# Editing a minibinder against a Microbulbifer 2Fe-2S protein

The target was a 2Fe-2S iron-sulfur cluster-binding protein from an unclassified Microbulbifer.

Target sequence: MEIQVKTREGESQSIEVESGSNLMQVLSEDFDVAGTCGGSASCGTCHIYLNATWTQILGEQTEDESYMLEALADMVEVRPGSRLACQITLCEEHCGLQLELAPEV

Starting binder: DEYEDEIKIYREIYRFLRNMRKIFRNILRLLLKIRYLNHHHHHHHHHLKKLIKKLKKQIRTQIKIAHNIFYKFIRKVLRILRRRRRR

Modelled complex:
């Protein structure tokens, strides 16, 4: 399956990924995403922005995700479409996913 | 009801401790990575120093996150306790 990533410099890139992959791990391989927390929703390095369409499709933030995003709000812009990529497991319904990398914290 | 307030406080304590433990784990991982890099000094000494500087910045970020979590936790608990004392 394919997803589209907008870098912090504003450039859009498409990458091919396998269904079942953790989005943070995918991003850490090809982009500047550190993944410090190893998927525990606790570091903020995998922060991404989704548009309104993909926000609805991917569903609600986890409780830990929401808690961490609130803690980040004075350090980086948190939008309604903010997610932590480590909390997203890709599936075939996510083909064509569009995301933007948030600024580094 | 005071039982509901106690439940709310316990719930906030659990959230705080769980997330703070995650932050400390992140800091430990970063410190261990810096230790590893310091023991493997070979060529490109400036490149290695740049990586270590980046890891130290990530530790400072984790500390700031811990501060924000602690501050929000204290404010939430104090708000609950002030309502209770009004009796």
């Amino acid at each position: 399956m394919e997803i589209q990533v907008k870098t912090r410099e504003g450039e859009s890139q498409s990458i091919e990924v396998e269904s079942g992959s953790n989005l943070m791990q995918v991003l850490s391989e090809d982009f500047d995403v550190a993944g410090t927390c190893g998927g525990s929703a606790s570091c903020g390095t995998c922060h991404i922005y989704l548009n309104a369409t993909w926000t609805q499709i991917l569903g609600e933030q986890t409780e830990d995700e929401s808690y961490m995003l609130e803690a980040l709000a004075d350090m980086v812009e948190v939008r309604p479409g903010s997610r932590l990529a480590c909390q997203i497991t890709l599936c075939e319904e996510h083909c064509g996913l569009q995301l933007e990398l948030a600024p580094e914290v | 009801d005071e039982y509901e307030d106690e439940i709310k406080i316990y719930r906030e304590i659990y959230r705080f401790l769980r997330n703070m433990r995650k932050i400390f784990r992140n800091i430990l991982r970063l410190l261990l990575k810096i230790r590893y890099l310091n023991h493997h000094h070979h060529h490109h000494h400036h490149h290695l120093k740049k990586l270590i500087k980046k890891l130290k910045k990530q530790i400072r970020t984790q500390i700031k996150i811990a501060h924000n979590i602690f501050y929000k936790f204290i404010r939430k608990v104090l708000r609950i306790l002030r309502r209770r004392r009004r009796r």

All structures and binding effects here, however plausible, were computed rather than measured.

## N19R + K72E

With N19R + K72E, the binder was predicted to bind far worse than its parent, the best design so far, which here was the starting binder. On helix 1, Arg19 lay against target Tyr67 as Asn19 had. On helix 2, Lys72 had only grazed target Glu70 and Ala71, whereas Glu72 met Tyr67 and brought a negative charge close to Glu70. Repulsion may have contributed.

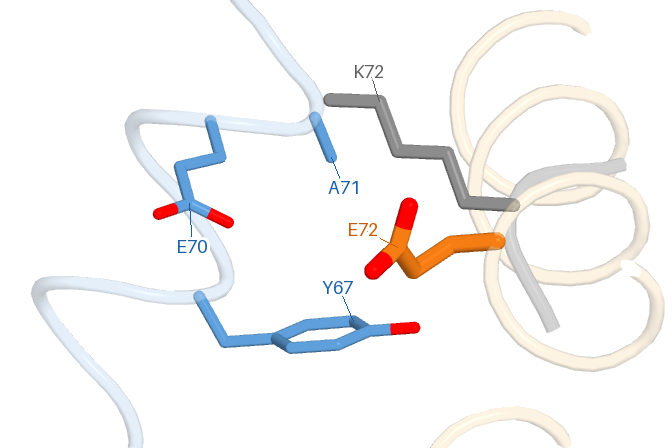
K72E beside target Tyr67, Glu70 and Ala71, with the old side chain gray, the new one orange and target residues blue. Only one of the repeated predictions is pictured each time, with dashes for its possible hydrogen bonds; the discussion ignores those that don't recur across predictions.

## N26I + N68F

N26I + N68F yielded a binder expected to grip the target far less firmly than the parent. Asn26 had hydrogen-bonded to target Ser42 and rested on Cys37, while Asn68 had bonded to target Asp74 and the Ala71 backbone. Neither new side chain could make such bonds, and the variant could not be placed reliably.

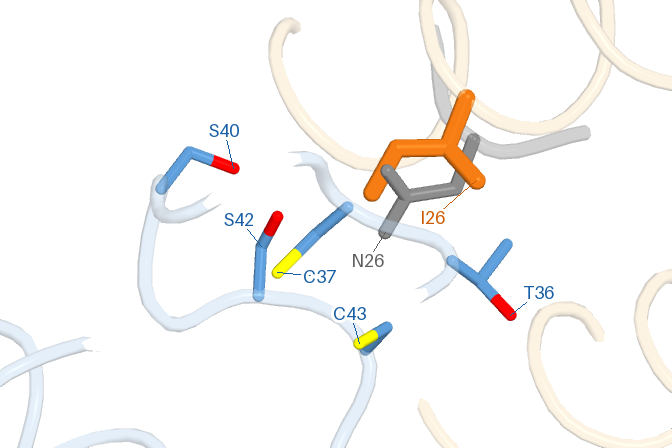
N26I with target Thr36, Cys37, Ser40, Ser42 and Cys43.

## N26M + K54H + I69L

The modelled interaction of N26M + K54H + I69L lost much of the parent's strength. The edits replaced the polar partner of target Ser42, a lysine paired with target Asp32, and an isoleucine against target Tyr67. No dependable pose emerged to show which mattered.

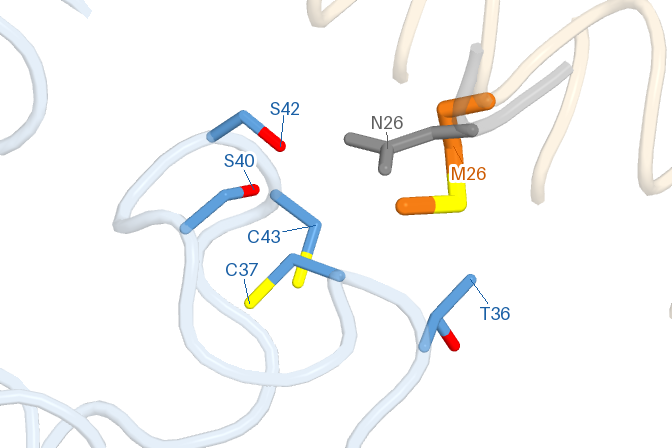
N26M amid target Thr36, Cys37, Ser40, Ser42 and Cys43.

## F16V + L30D + I69E

The model suggested that F16V + L30D + I69E left affinity far lower than before. Phe16 had only brushed target Tyr67, but Leu30 had rested on target Thr36 and Ile69 on Tyr67. Burying carboxylates in place of hydrocarbon is usually costly, though the pose was too uncertain to confirm that explanation.

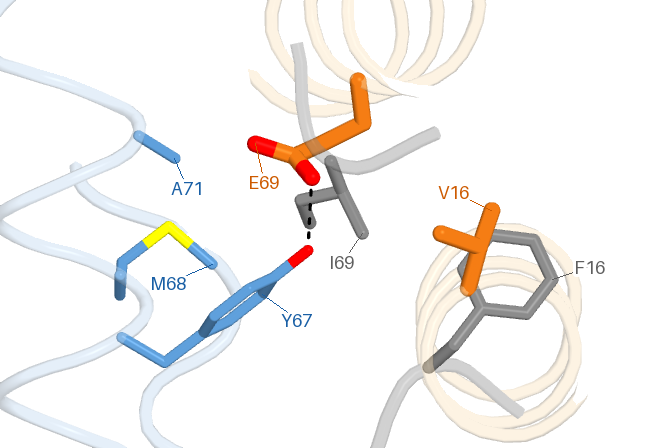
I69E and F16V near target Tyr67, Met68 and Ala71.

## N19W + N26L + K54Y

As for N19W + N26L + K54Y, predicted binding ended up far worse, with no settled pose. Bulky tryptophan replaced the asparagine beside target Tyr67, and Tyr54 lacked the charge to pair with target Asp32. Again, a nonpolar residue at binder position 26 could not supply the hydrogen bonds to target Ser42.

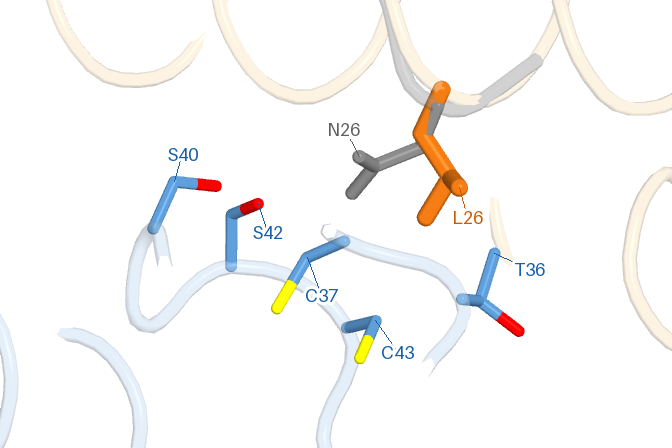
N26L laid onto the parent's pose, with target Thr36, Cys37, Ser40, Ser42 and Cys43.

## N68S + R75A

N68S + R75A yielded a binder predicted to grip more firmly, and it became the parent. Ser68 kept the asparagine's hydrogen bonds to target Asp74 and the Ala71 backbone, while binder position 75 had no lasting contact before or after.

Binder Lys72 now reached target Ala71 and formed a salt bridge with Asp74, and binder Lys57 paired with target Glu104. Binder Lys54 and Ile65 let go of target Asp32 and Met75, respectively. The smaller serine may have let helix 2 settle differently, but neither edit was tested alone.

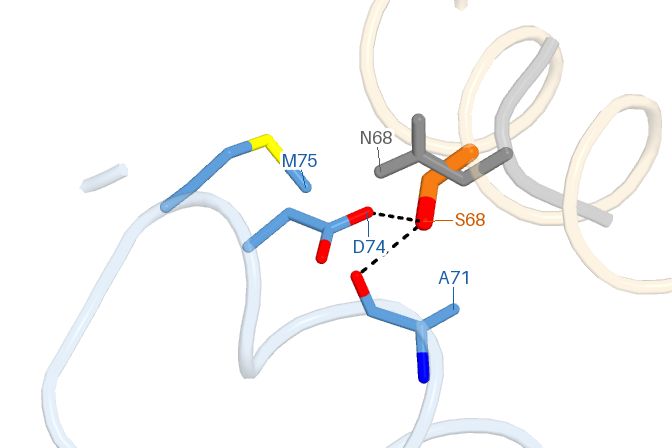
N68S with target Ala71, Asp74 and Met75.

## N19Q + Q58R + T61S

The computed interaction of N19Q + Q58R + T61S roughly kept the parent's strength, so the edits were not adopted. Gln19 stayed on target Tyr67, adding contact with Ser42 and a hydrogen bond to the Ala41 backbone. Arg58 traded a bond to target Thr36 for contact with Ala34, and Ser61 held target Val105 as threonine had. Gains and losses may have cancelled.

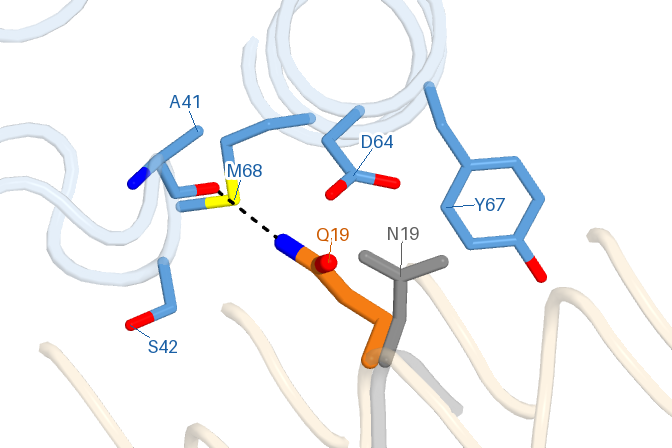
N19Q among target Ala41, Ser42, Asp64, Tyr67 and Met68.

## L30Y + I65E + I69L

According to the model, L30Y + I65E + I69L left affinity far lower, and the binding geometry was unresolved. Ile65 had nestled against target Met68 and Leu72, a greasy patch poorly suited to glutamate. The other edits reshaped the binder's contacts with target Thr36 (position 30) and with Tyr67 and Ala71 (position 69), and may have shared the cost.

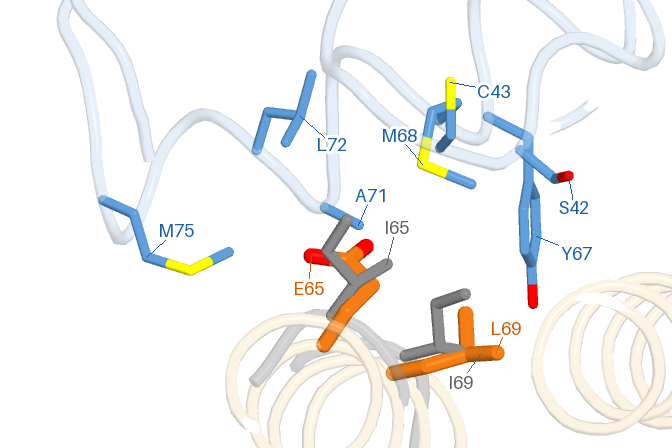
I65E and I69L laid onto the parent's pose, with target Ser42, Cys43, Tyr67, Met68, Ala71, Leu72 and Met75.

## Q62M + S68F

With Q62M + S68F, the binder ended up far worse in predicted binding. Met62 still touched target Cys43 but lost glutamine's bond to its backbone. Phe68 leaned on target Asp74 and Met75, giving up serine's bonds to Ala71 and Asp74. New contacts elsewhere, with target Thr36 and Cys43, apparently did not compensate.

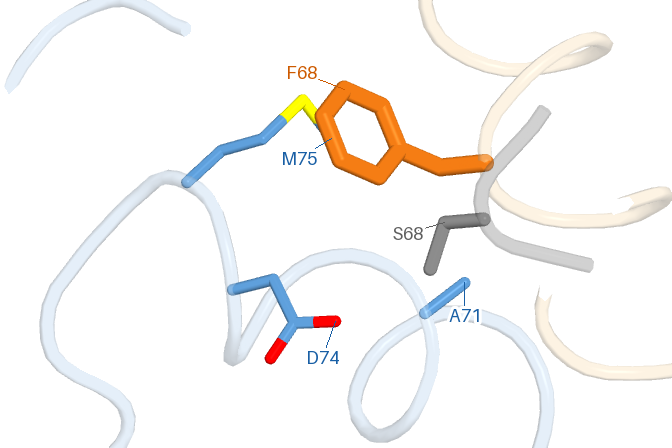
S68F beside target Ala71, Asp74 and Met75.

## T61I + S68K

T61I + S68K gave a binder expected to hold the target far less firmly. Ile61 touched target Val105 without threonine's hydrogen bond. Lys68 lay against target Asp74 and Met75 but formed no salt bridge, and both serine's bonds and binder Lys72's pairing with Asp74 vanished. As with phenylalanine, a large residue seemed a poor fit at binder position 68.

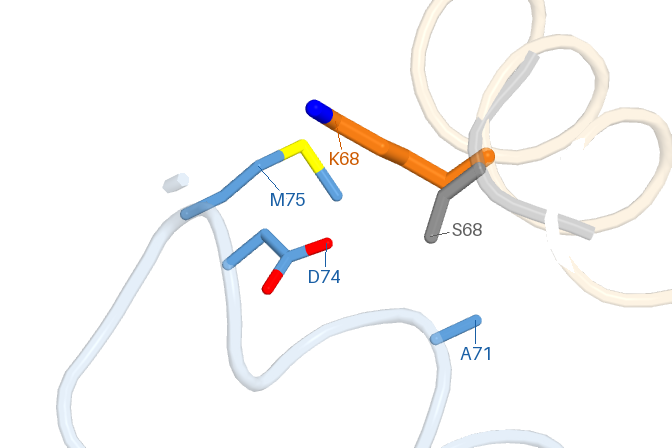
S68K beside target Ala71, Asp74 and Met75.

## K57R + Q58E

The interaction modelled for K57R + Q58E stayed about as strong as the parent's, and the parent was kept. Glu58 preserved glutamine's hydrogen bond to target Thr36. Arg57 only skimmed target Glu104, losing that salt bridge, while binder Lys54 regained its pairing with target Asp32, perhaps an even exchange.

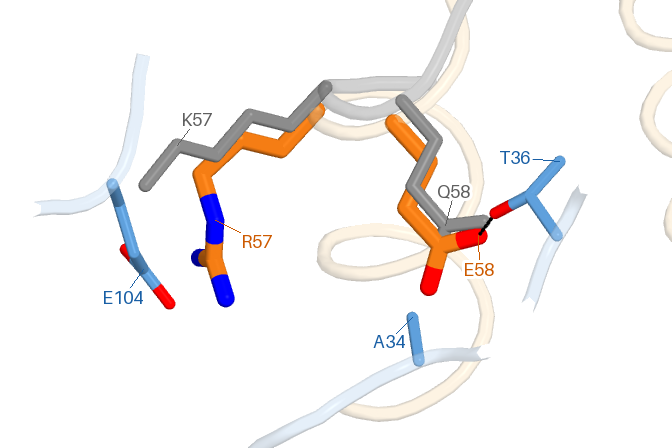
Q58E and K57R with target Ala34, Thr36 and Glu104.

## R15Q + N26E + K76P

The model put affinity far lower after R15Q + N26E + K76P. Gln15 stayed on target Tyr67 but lost arginine's salt bridge to Glu63. Glu26 touched target Cys37 without bonding to Ser42, and nearby binder Lys22 lost its bond to the target Ser40 backbone. Pro76 gave up a salt bridge to target Glu70 and may also have distorted helix 2.

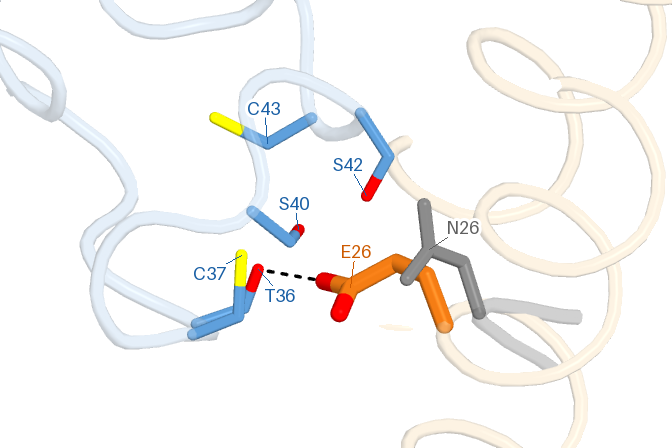
N26E with target Thr36, Cys37, Ser40, Ser42 and Cys43.

## R15E + Q62M + K64E

As for R15E + Q62M + K64E, binding was computed to be far worse, and no trustworthy pose was found. Glu15 reversed a charge that had paired with target Glu63, inviting repulsion. Met62 could not make glutamine's bond to the target Cys43 backbone, and binder Glu64 replaced a lysine lying along target Met75.

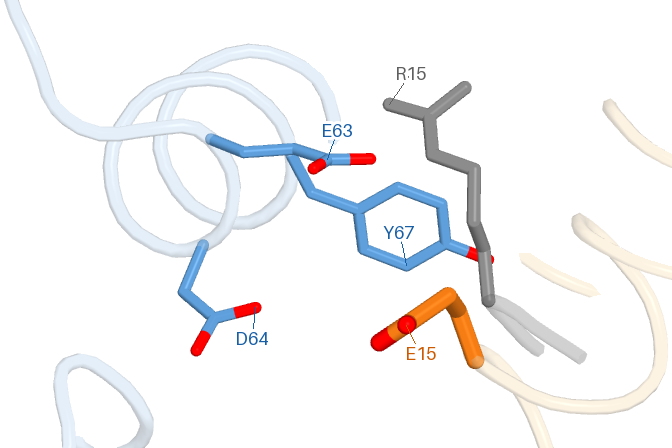
R15E laid onto the parent's pose, near target Glu63, Asp64 and Tyr67.

## R15K + K22R + K57R

R15K + K22R + K57R yielded a binder predicted to grip about as firmly as the parent, which stayed in place. Arg22 lost lysine's hold on target Ser40 but kept the Ser42 contact and the salt bridge to Asp64. Lys15 and Arg57 dropped the bridges to target Glu63 and Glu104, while binder Lys54 recovered target Asp32. These outlying charge pairs appeared dispensable.

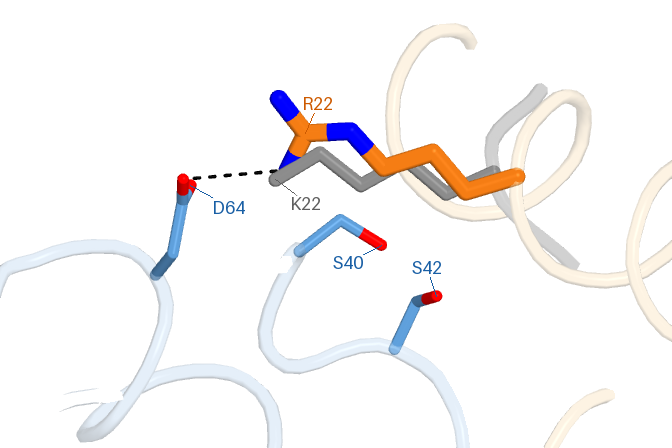
K22R with target Ser40, Ser42 and Asp64.

## R18M + N19Q + K22M

The predicted interaction of R18M + N19Q + K22M fell far below the parent's strength. Arg18 and Lys22 had both formed salt bridges with target Asp64. Met18 made no lasting contact, and Met22 merely rested on target Ser40 and Ser42, without the Ser40 backbone bond. Gln19, tolerated earlier, remained on target Tyr67, so stripping Asp64 of its partners was the likelier cause.

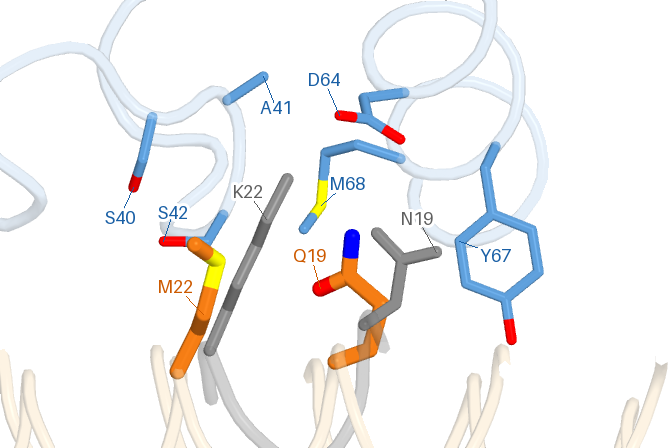
K22M and N19Q with target Ser40, Ala41, Ser42, Asp64, Tyr67 and Met68.

## R15K + F16M + K76R

The model suggested that R15K + F16M + K76R left affinity about where it was, and the edits were set aside. Lys15 again kept target Tyr67 without bridging to Glu63. Met16, like phenylalanine, only grazed Tyr67, and Arg76 preserved the salt bridge to target Glu70.

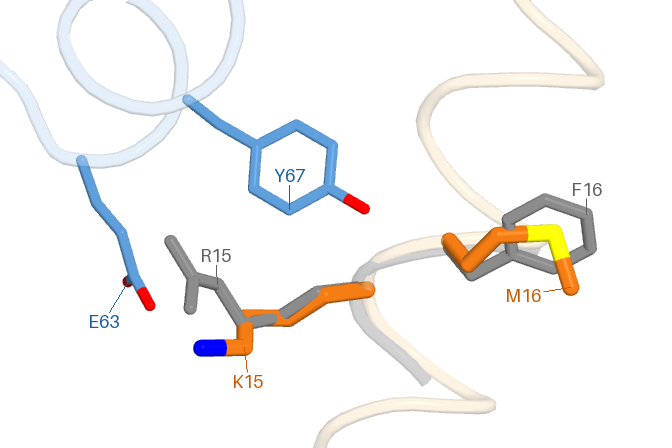
R15K and F16M near target Glu63 and Tyr67.

## K22Y + L30R

With K22Y + L30R, the binder was expected to bind far worse. Tyr22 covered target Ser40 and Ser42 but lost the Ser40 backbone bond and the Asp64 salt bridge. Arg30 touched target Thr36 as leucine had, yet binder Asn26 released target Cys37 and Ser42, and binder Gln58 lost its bond to Thr36. Either edit could have loosened the hold on this loop.

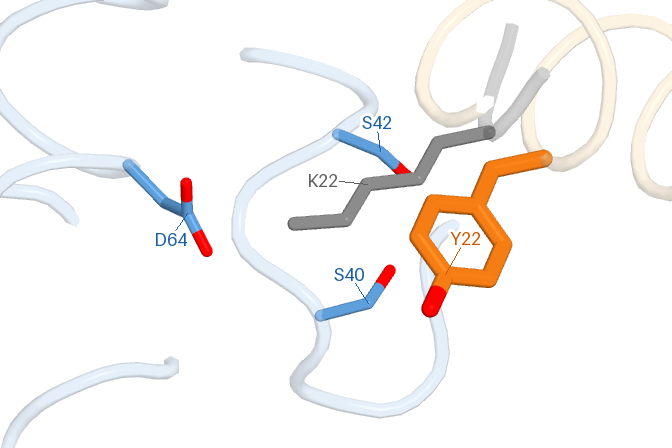
K22Y with target Ser40, Ser42 and Asp64.

## R15M + N19M + T61A

R15M + N19M + T61A yielded a binder predicted to grip more firmly than the parent, and the edits were kept. Where Asn19 had met only target Tyr67, Met19 also reached Ser42, Asp64 and Met68. Met15 lay against target Glu63 and Tyr67 without the salt bridge. Ala61 kept contact with target Val105 but not the hydrogen bond, and binder Gln62 gained a bond to the target Ser42 backbone.

Flexible, nonpolar methionine plausibly filled the space between the target's loop and helix, although no variant isolated its contribution.

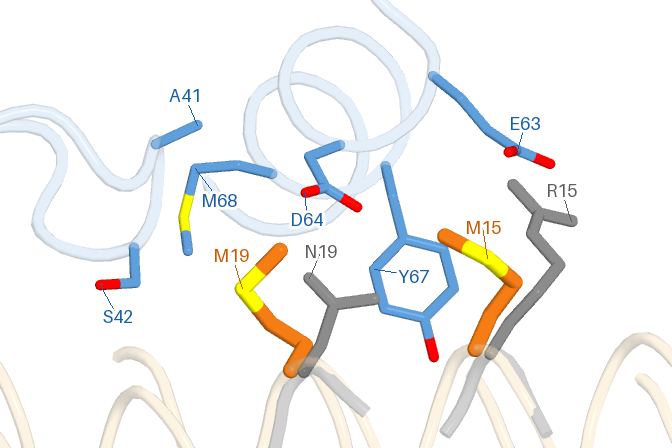
N19M and R15M among target Ala41, Ser42, Glu63, Asp64, Tyr67 and Met68.

## The resulting design

The best design carried R15M + N19M + T61A + N68S + R75A. It was predicted to bind far better than the starting binder, with a confidently modelled interface.

Final binder: DEYEDEIKIYREIYMFLRMMRKIFRNILRLLLKIRYLNHHHHHHHHHLKKLIKKLKKQIRAQIKIAHSIFYKFIAKVLRILRRRRRR

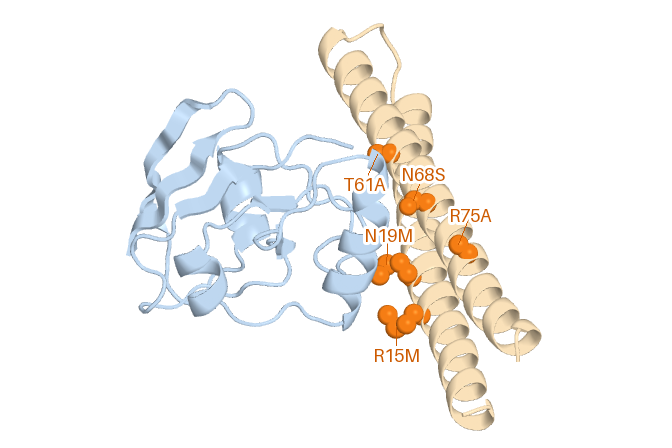
The whole final complex, with the target pale blue, the binder pale orange and side chains that differ from the start as orange spheres.

## What the target wants

Because edits came in groups, these preferences were inferred. At the target's loop from Thr36 to Cys43, the predictions favored hydrogen-bonding side chains, namely binder Asn26 and Gln62, with Leu30 alongside. Every variant replacing one of these fared far worse. Target Asp64 called for positive partners: binder Arg18, and lysine or arginine at position 22.

Around target Tyr67, Met68 and Leu72, the predictions favored nonpolar cover from binder Met15, Met19, Ile65 and Ile69. Binder position 68 suited a small polar residue bonding to target Ala71 and Asp74, supported by Lys72. Position 61 accepted small residues, and the outer salt bridges at positions 15, 54 and 57 could each be spared.

The predictions argued against large residues at binder position 68, uncharged ones at 22, and acids on the nonpolar patch or facing target Glu63 and Glu70.